Researcher: What surface of the target does this nanobody cover?

Modeller: It covers a mostly helical face of a TetR family transcriptional regulator from Gammaproteobacteria, where hydrophobic side chains lie among charged and polar ones. The structures are computed, and every change in binding is a prediction rather than a measurement.

Researcher: The target sequence is MARTTMMESTQVNYRGRKTSRSRSEHRRRAILEAALRIVVAEGVRGVRHRAVAKEADVPLSATTYYFNDIHDLIADTFTLFAESAMTLVVDPIYEQAEQVLAEYVGVSLPEGEKQEFLAEKLSELLVLYIENEATEKRDHLLAEQAFMHECLRDPKLRKVAHSYFERMKDQMTRVCQQIGLNDPEIAGDLLMGAIFKIEFEALMLPPGMYDFRRARKTLGMLLRGLLAAPSPVANLSQGYSGSVRSYSE

The starting nanobody is DVQLVESGGGLVQPGGSLRLSCAASGDTKNIDAMGWYRQAPGKQRELVATIGFLGATKYADSVKGRFTISRDNAKNTVYLQMNSLRPEDTAVYYCNADKRSFFFRLENYWGQGTLVTVSS

Co-folded model of the target and the binder:
Amino acid sequence: MARTTMMESTQVNYRGRKTSRSRSEHRRRAILEAALRIVVAEGVRGVRHRAVAKEADVPLSATTYYFNDIHDLIADTFTLFAESAMTLVVDPIYEQAEQVLAEYVGVSLPEGEKQEFLAEKLSELLVLYIENEATEKRDHLLAEQAFMHECLRDPKLRKVAHSYFERMKDQMTRVCQQIGLNDPEIAGDLLMGAIFKIEFEALMLPPGMYDFRRARKTLGMLLRGLLAAPSPVANLSQGYSGSVRSYSE
Amino acid sequence: DVQLVESGGGLVQPGGSLRLSCAASGDTKNIDAMGWYRQAPGKQRELVATIGFLGATKYADSVKGRFTISRDNAKNTVYLQMNSLRPEDTAVYYCNADKRSFFFRLENYWGQGTLVTVSS
């Protein structure tokens, strides 16, 4: 993924060249986009043929023509969400984060001061990200939560969900590697868990009502612990000597 | 819709400084990146500087070291500090905001522009 933001004003999204096949694809896409709006407003259970037809401003027969089974409509709506969210939201955010983190990691400081600097800057960065998701990109979180819940009971959605969340896990692992955390896959799991918890709590309140000062302290404490942790695996890979690792008091 | 209002342009002598501001108002949800472009008479609009929501910056080579972009996320406002101005910096400067909507469509919004003239 090489694109950051679309700051060069190059927009190659779509322009109105219409064929009969192109019009069919356009209508199908409009139906899926309408279903996604319904998911945000009402959850997955609000997605029904008549509701989607009304939201998309198409005849009911159009929705049943493209999506005879409502479960196929829901699955394709999740696929649209997952592909679009990854490409247009998640990947660009990680691209920005990579650039900013390289600057933080490159700062020349004594080790103890560097660990505290990183903990403070990383928690600030994470709060900026989470607050933006919970306020400015709230619809993304609402859709994500709705589909996550539905996947627990709908096998058709699990393959899409697995692919989506594995890619997010891979990206968080790379962030943890970049900042030098021990066991970056596990560290990433811990960070994602904290992020999901904070996002859920923020969604339980009206936008702007959640107090992110506590979230910053939570993430700061977690990051300080992760940055300070020695690696037992590194000791084993350097040759076992039977010594007990000593920790400062 | 997003409305972008620039301010801070004007006439300045070579070697001088100006600070441009651009405030976004209206439906400012999902604004990820903001930045500045410029267009000199008879030329195409060109990138000057951008800043992402997390603080990642990008500058045109011609302004590196002289211009600094900054952003106040709470106010949805971007600033361009222009130092060591040269006559070739004379242009209309346009604010740009890159908005990624819920439906993951890229939307770009432009201000009306503010004129910067660098002349003795």

Numbering runs sequentially along each chain, with no antibody scheme. The starting design is our baseline until a variant beats it. What does T50S+F53N do in CDR2?

Modeller: T50 has no steady contact, while F53 rests against target L128 and N132 and hydrogen-bonds through its backbone to Q96. The modelled interaction gets weaker, and the baseline stays. The variant has no reliable pose to inspect. Losing the aromatic ring beside L128 is a plausible cause, though T50S could contribute.

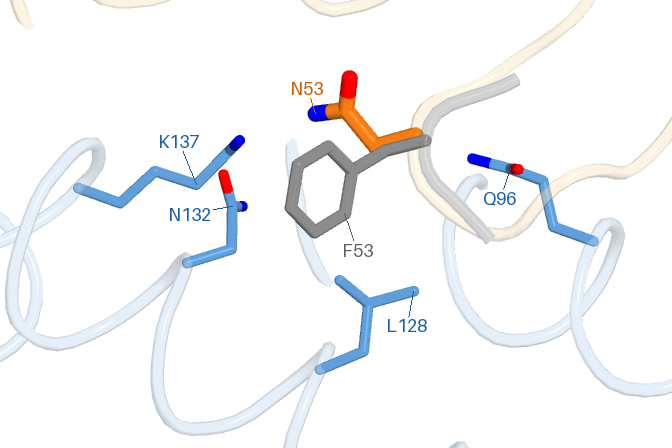
F53N near target Q96, L128, N132 and K137, with the old side chain gray, the new one orange and target residues blue. Throughout, dashed lines are the polar contacts of just the one model drawn; the description keeps to bonds found in a majority of the models.

Researcher: What about G35D+G55N?

Modeller: G35 in CDR1 makes no lasting contact, and G55 in CDR2 only grazes target Q96 and V100. The pair is predicted to impair binding and is dropped. D35 finds no partner, N55 adds just a brush with target L128, and the pose shifts, with binder A56 leaving target Q99. Either glycine may provide room or backbone freedom that a larger residue cannot.

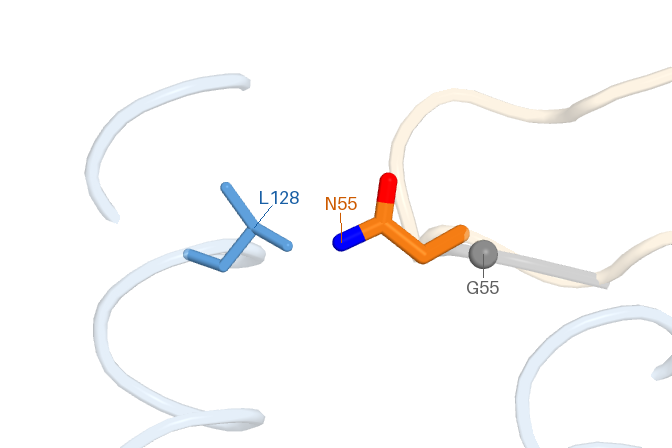
G55N beside target L128.

Researcher: How does M34A+R100Q fare?

Modeller: M34 in CDR1 does not engage the target, and R100 in CDR3 hydrogen-bonds to the backbone of target L88. Predicted binding is essentially unchanged, so neither mutation is kept. In a shifted pose, Q100 bonds to target K137 instead, and binder L54 picks up target I93. One polar contact seems to have been traded for another of similar worth.

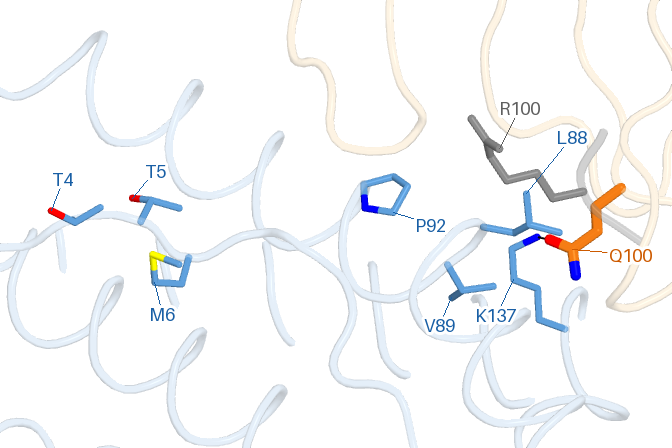
R100Q among target residues including L88, V89, P92 and K137.

Researcher: And F104Y+L106R, both in CDR3?

Modeller: F104 lies against target S84, and L106 skims M6. Here the modelled interaction gets stronger, and this variant becomes the baseline. Neither new side chain holds a steady target contact in this pose, although binder N30 gains a hydrogen bond to target K137. The local contacts do not explain the gain, and neither mutation can be credited alone.

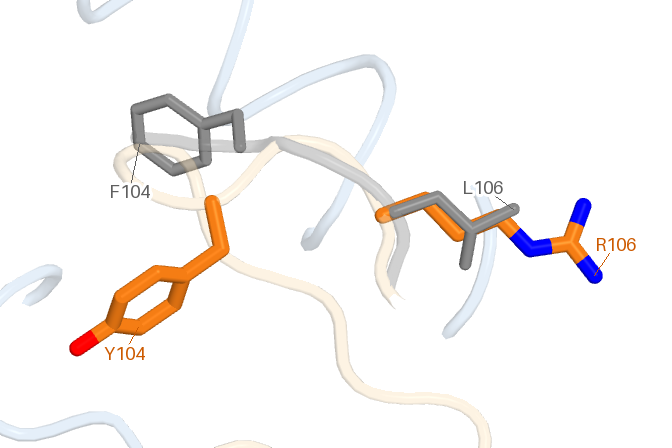
F104Y+L106R, with the old binder laid onto the new pose and no target residue close enough to draw.

Researcher: What happens with D32G+F102E?

Modeller: D32 in CDR1 forms a salt bridge with target K137. In the current baseline, F102 in CDR3 nestles against target L36, V40, F81, S84, A85, D139 and H140. The mutations are predicted to impair binding severely and are discarded. The pose moves, the salt bridge disappears, and E102 sits near the like charge of target D139. Putting a carboxylate into a largely hydrophobic site next to an aspartate probably compounds the loss of the bridge.

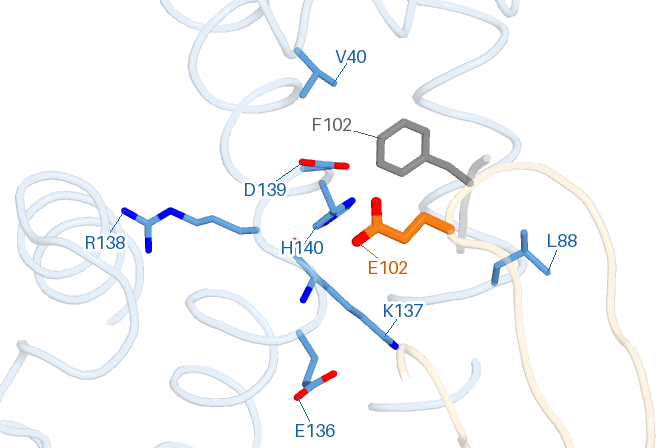
F102E with nearby target residues including V40, K137, D139 and H140.

Researcher: What does L54V+S101H give?

Modeller: L54 in CDR2 fits against target Q96, A97, L125, L128 and Y129, with a backbone hydrogen bond to Q96. S101 in CDR3 lightly touches target L88 and V89. The modelled interaction becomes much weaker, so the baseline holds. V54 keeps the backbone bond but no longer reaches A97 or Y129, while H101 gains a hydrogen bond to target D139. Valine may be too short for this hydrophobic patch, though the histidine could also be costly.

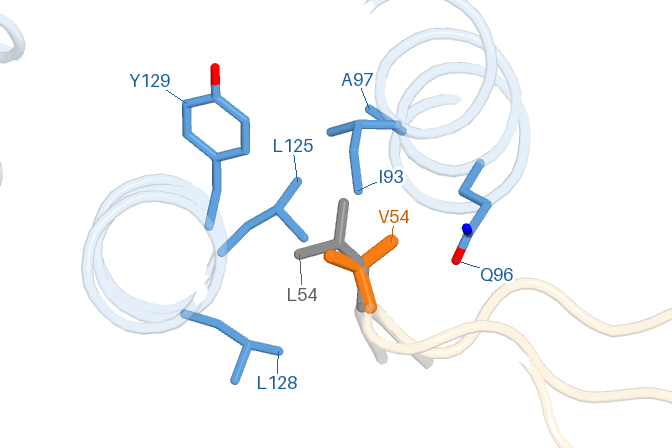
L54V against target I93, Q96, A97, L125, L128 and Y129.

Researcher: How about R100Y alone?

Modeller: In this baseline, binder R100 uses its backbone to hydrogen-bond to target K137. Tyrosine is predicted to impair binding and is not adopted. Y100 lies against target L88 and V89 and bonds to the L88 backbone, but both its own link to K137 and that of binder N30 are gone. The added packing apparently does not repay those losses. The earlier glutamine, which did reach K137, came with no predicted cost.

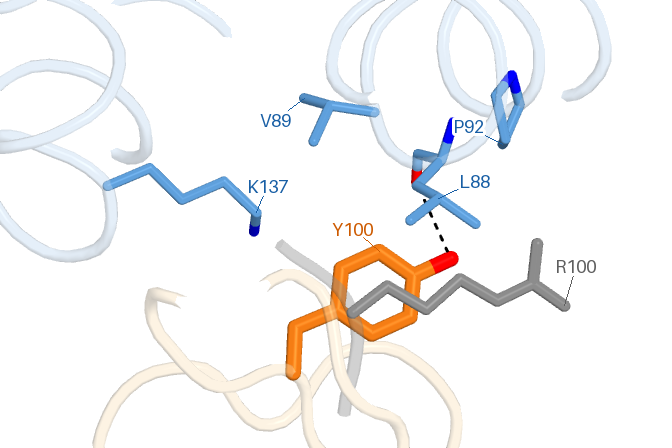
R100Y near target L88, V89, P92 and K137.

Researcher: What about K29R+D32G in CDR1?

Modeller: K29 just brushes target E136, and D32 supplies the salt bridge to K137. The result is a weaker modelled interaction, and the baseline stays. R29 is as marginal as the lysine, G32 makes no steady contact, and binder N30 loses its bond to K137. Both variants containing D32G lose ground, which suggests the bridge matters, although that mutation never appears alone.

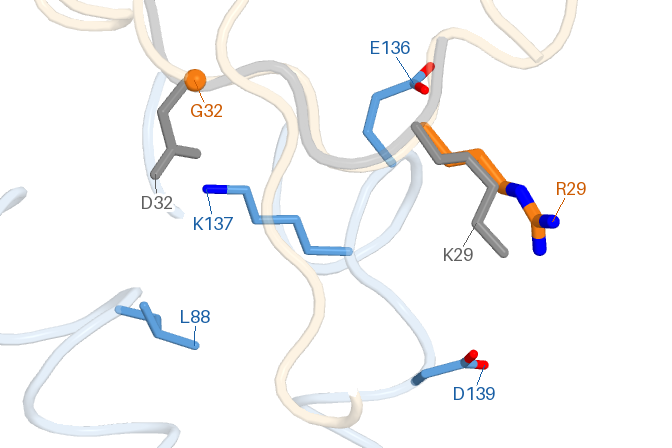
K29R+D32G near target L88, E136, K137 and D139.

Researcher: And L54V+F103Y?

Modeller: L54 occupies the patch around target L125 and L128, while F103 in CDR3 covers target L36, R37, V40 and D139. A large impairment of binding is predicted, so both mutations are set aside. Y103 retains those contacts and adds a hydrogen bond to D139. V54, however, loses A97, L128, Y129 and the backbone bond to Q96. With two large drops sharing L54V, the shorter side chain is the likelier culprit, though it is not isolated.

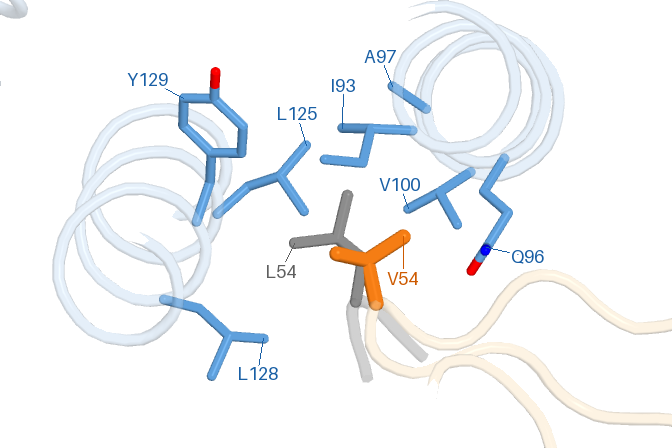
L54V with target residues including Q96, A97, L125, L128 and Y129.

Researcher: What does G52S do in CDR2?

Modeller: G52 has only a glancing contact with target Q96. With serine the modelled interaction gets weaker, and glycine stays. S52 presses against Q96 and hydrogen-bonds to it, while binder N30 loses its bond to target K137. A new hydrogen bond need not be a net gain, since polar groups give up bonds to water to form it.

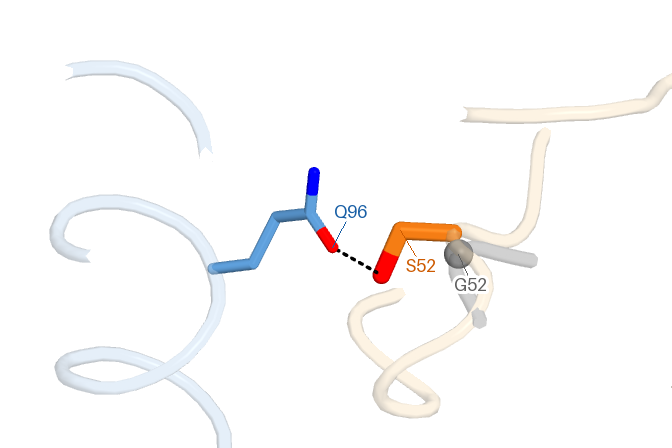
G52S beside target Q96.

Researcher: What about F103P?

Modeller: It replaces the aromatic ring that lies over target L36, R37, V40 and D139. This mutation is predicted to improve binding and joins F104Y+L106R in the baseline. P103 touches target E33 and L36, and the pose adjusts. Binder N30 now packs against target E136, F102 reaches A143, and F53 trades I93 for L128. Proline restricts the backbone, so it may hold CDR3 in a shape that seats its neighbours better.

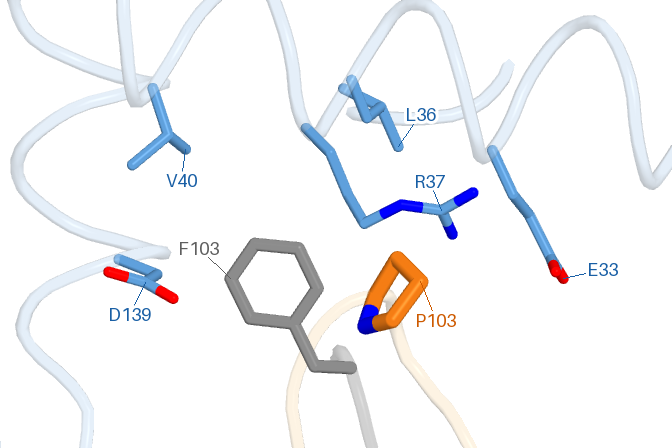
F103P near target E33, L36, R37, V40 and D139.

Researcher: And P103K at the same position?

Modeller: The proline sits against target E33 and L36. Lysine makes the modelled interaction much weaker, so proline remains. No dependable pose emerges, leaving the reason uncertain. Although E33 offers an opposite charge, a flexible, positive side chain may sit poorly beside target L36 and R37, and the backbone restraint is lost too.

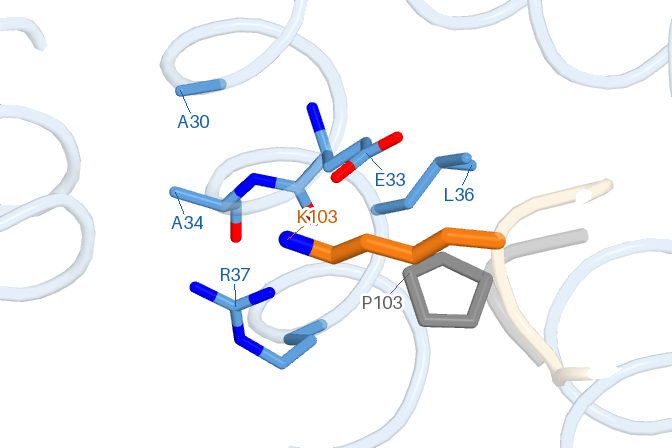
P103K laid onto the earlier design's pose, near target A30, E33, A34, L36 and R37.

Researcher: How does G52T fare?

Modeller: G52 still only grazes target Q96. The modelled interaction stays about level, and the baseline is retained. T52 packs against Q96 and hydrogen-bonds to it, but binder F53 loses its backbone bond to that residue. Elsewhere, binder L54 reaches target Y129, and R105 and E107 meet target M7 and T5, while N30 packs less against E136. Gains and losses seem to cancel. Like serine on the earlier baseline, threonine bonds to Q96 without a predicted benefit.

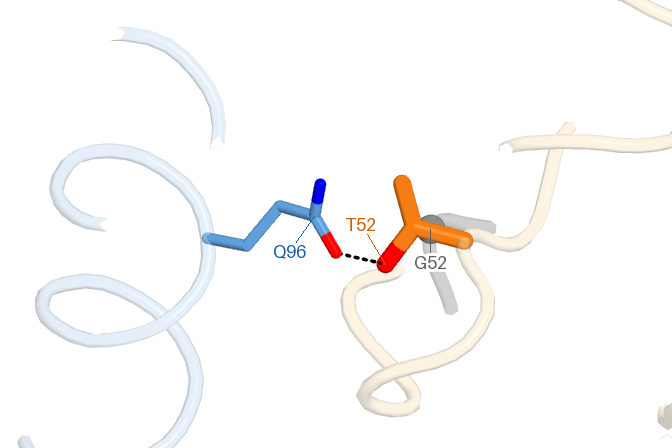
G52T beside target Q96.

Researcher: What happens with L54S+F102P?

Modeller: L54 now contacts target I93, Q96, L125 and L128, and F102 contacts L36, V40, D139, H140 and A143. The pair is predicted to impair binding sharply and is not carried forward. The variant cannot be placed on the target with confidence. Shrinking a large hydrophobic side chain in both loops probably removes too much packing, but their shares cannot be separated.

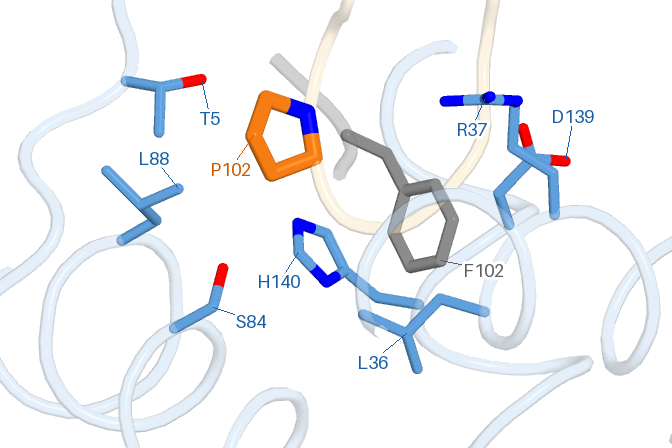
F102P near target residues including L36, R37, D139 and H140.

Researcher: And F102Y+Y109P?

Modeller: F102 fills that same site beside target H140 and A143, while Y109 in CDR3 has no stable target contact. The modelled interaction weakens greatly, and the baseline stands. In a shifted pose, Y102 keeps L36, V40 and D139 and adds R37, but loses H140 and A143. Binder N30 also loses its bond to target K137, and P109 makes no steady contact. The hydroxyl may not fit, or the proline may distort the base of the loop.

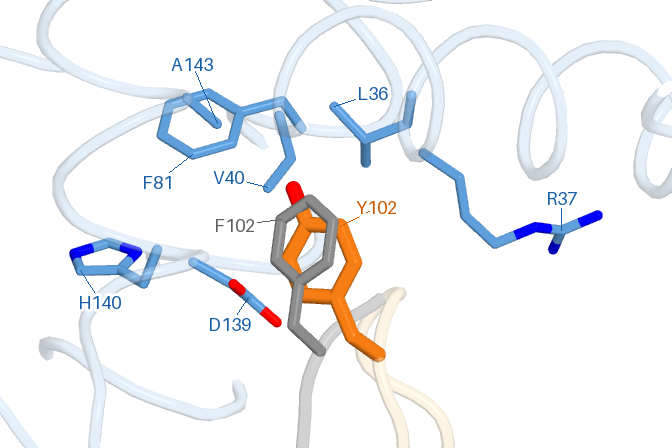
F102Y among target L36, R37, V40, F81, D139, H140 and A143.

Researcher: Which design comes out best overall?

Modeller: The one carrying F103P+F104Y+L106R. Its modelled interaction is much stronger than that of the start, with moderate confidence in the interface. In this pose Y104 does engage the target, packing against L36, F81, S84, A85 and V89 and hydrogen-bonding to H140, while binder R105 forms a salt bridge with target E33.

Its sequence is DVQLVESGGGLVQPGGSLRLSCAASGDTKNIDAMGWYRQAPGKQRELVATIGFLGATKYADSVKGRFTISRDNAKNTVYLQMNSLRPEDTAVYYCNADKRSFPYRRENYWGQGTLVTVSS

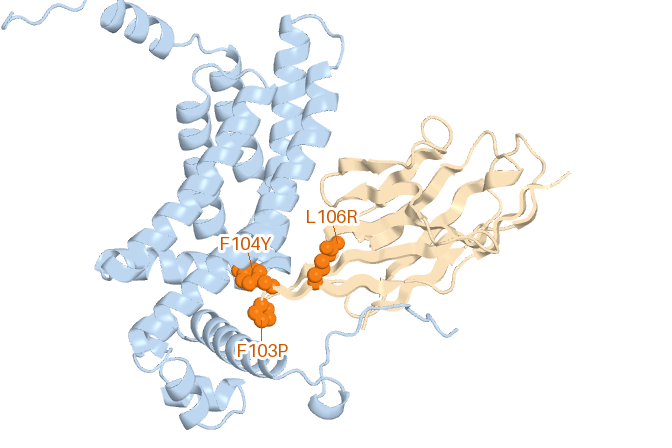
The whole final complex, with the target pale blue, the binder pale orange and side chains that differ from the start shown as orange spheres.

Researcher: So what does this target want from a binder?

Modeller: The predictions favor hydrophobic packing in two places, supported by polar contacts. In CDR2, they favor aromatic F53 and the full reach of L54 against the target patch around I93, L125 and L128, with backbone bonds to Q96. In CDR3, they favor F102 against target L36, V40, H140 and A143, followed by a compact, rigid P103. Y104 and R106 are supported only as a pair. In CDR1, N30 and acidic D32 suit target E136 and K137.

They disfavor lysine at binder position 103 and tyrosine at 100. On the evidence of paired mutations, they also argue against shortening L54, replacing F53 or F102, or removing the charge of D32, and an acid facing target D139 looks particularly unsuitable. Extra hydrogen bonds to target Q96 or D139 bring no predicted gain in these variants, so preserving the existing packing comes first.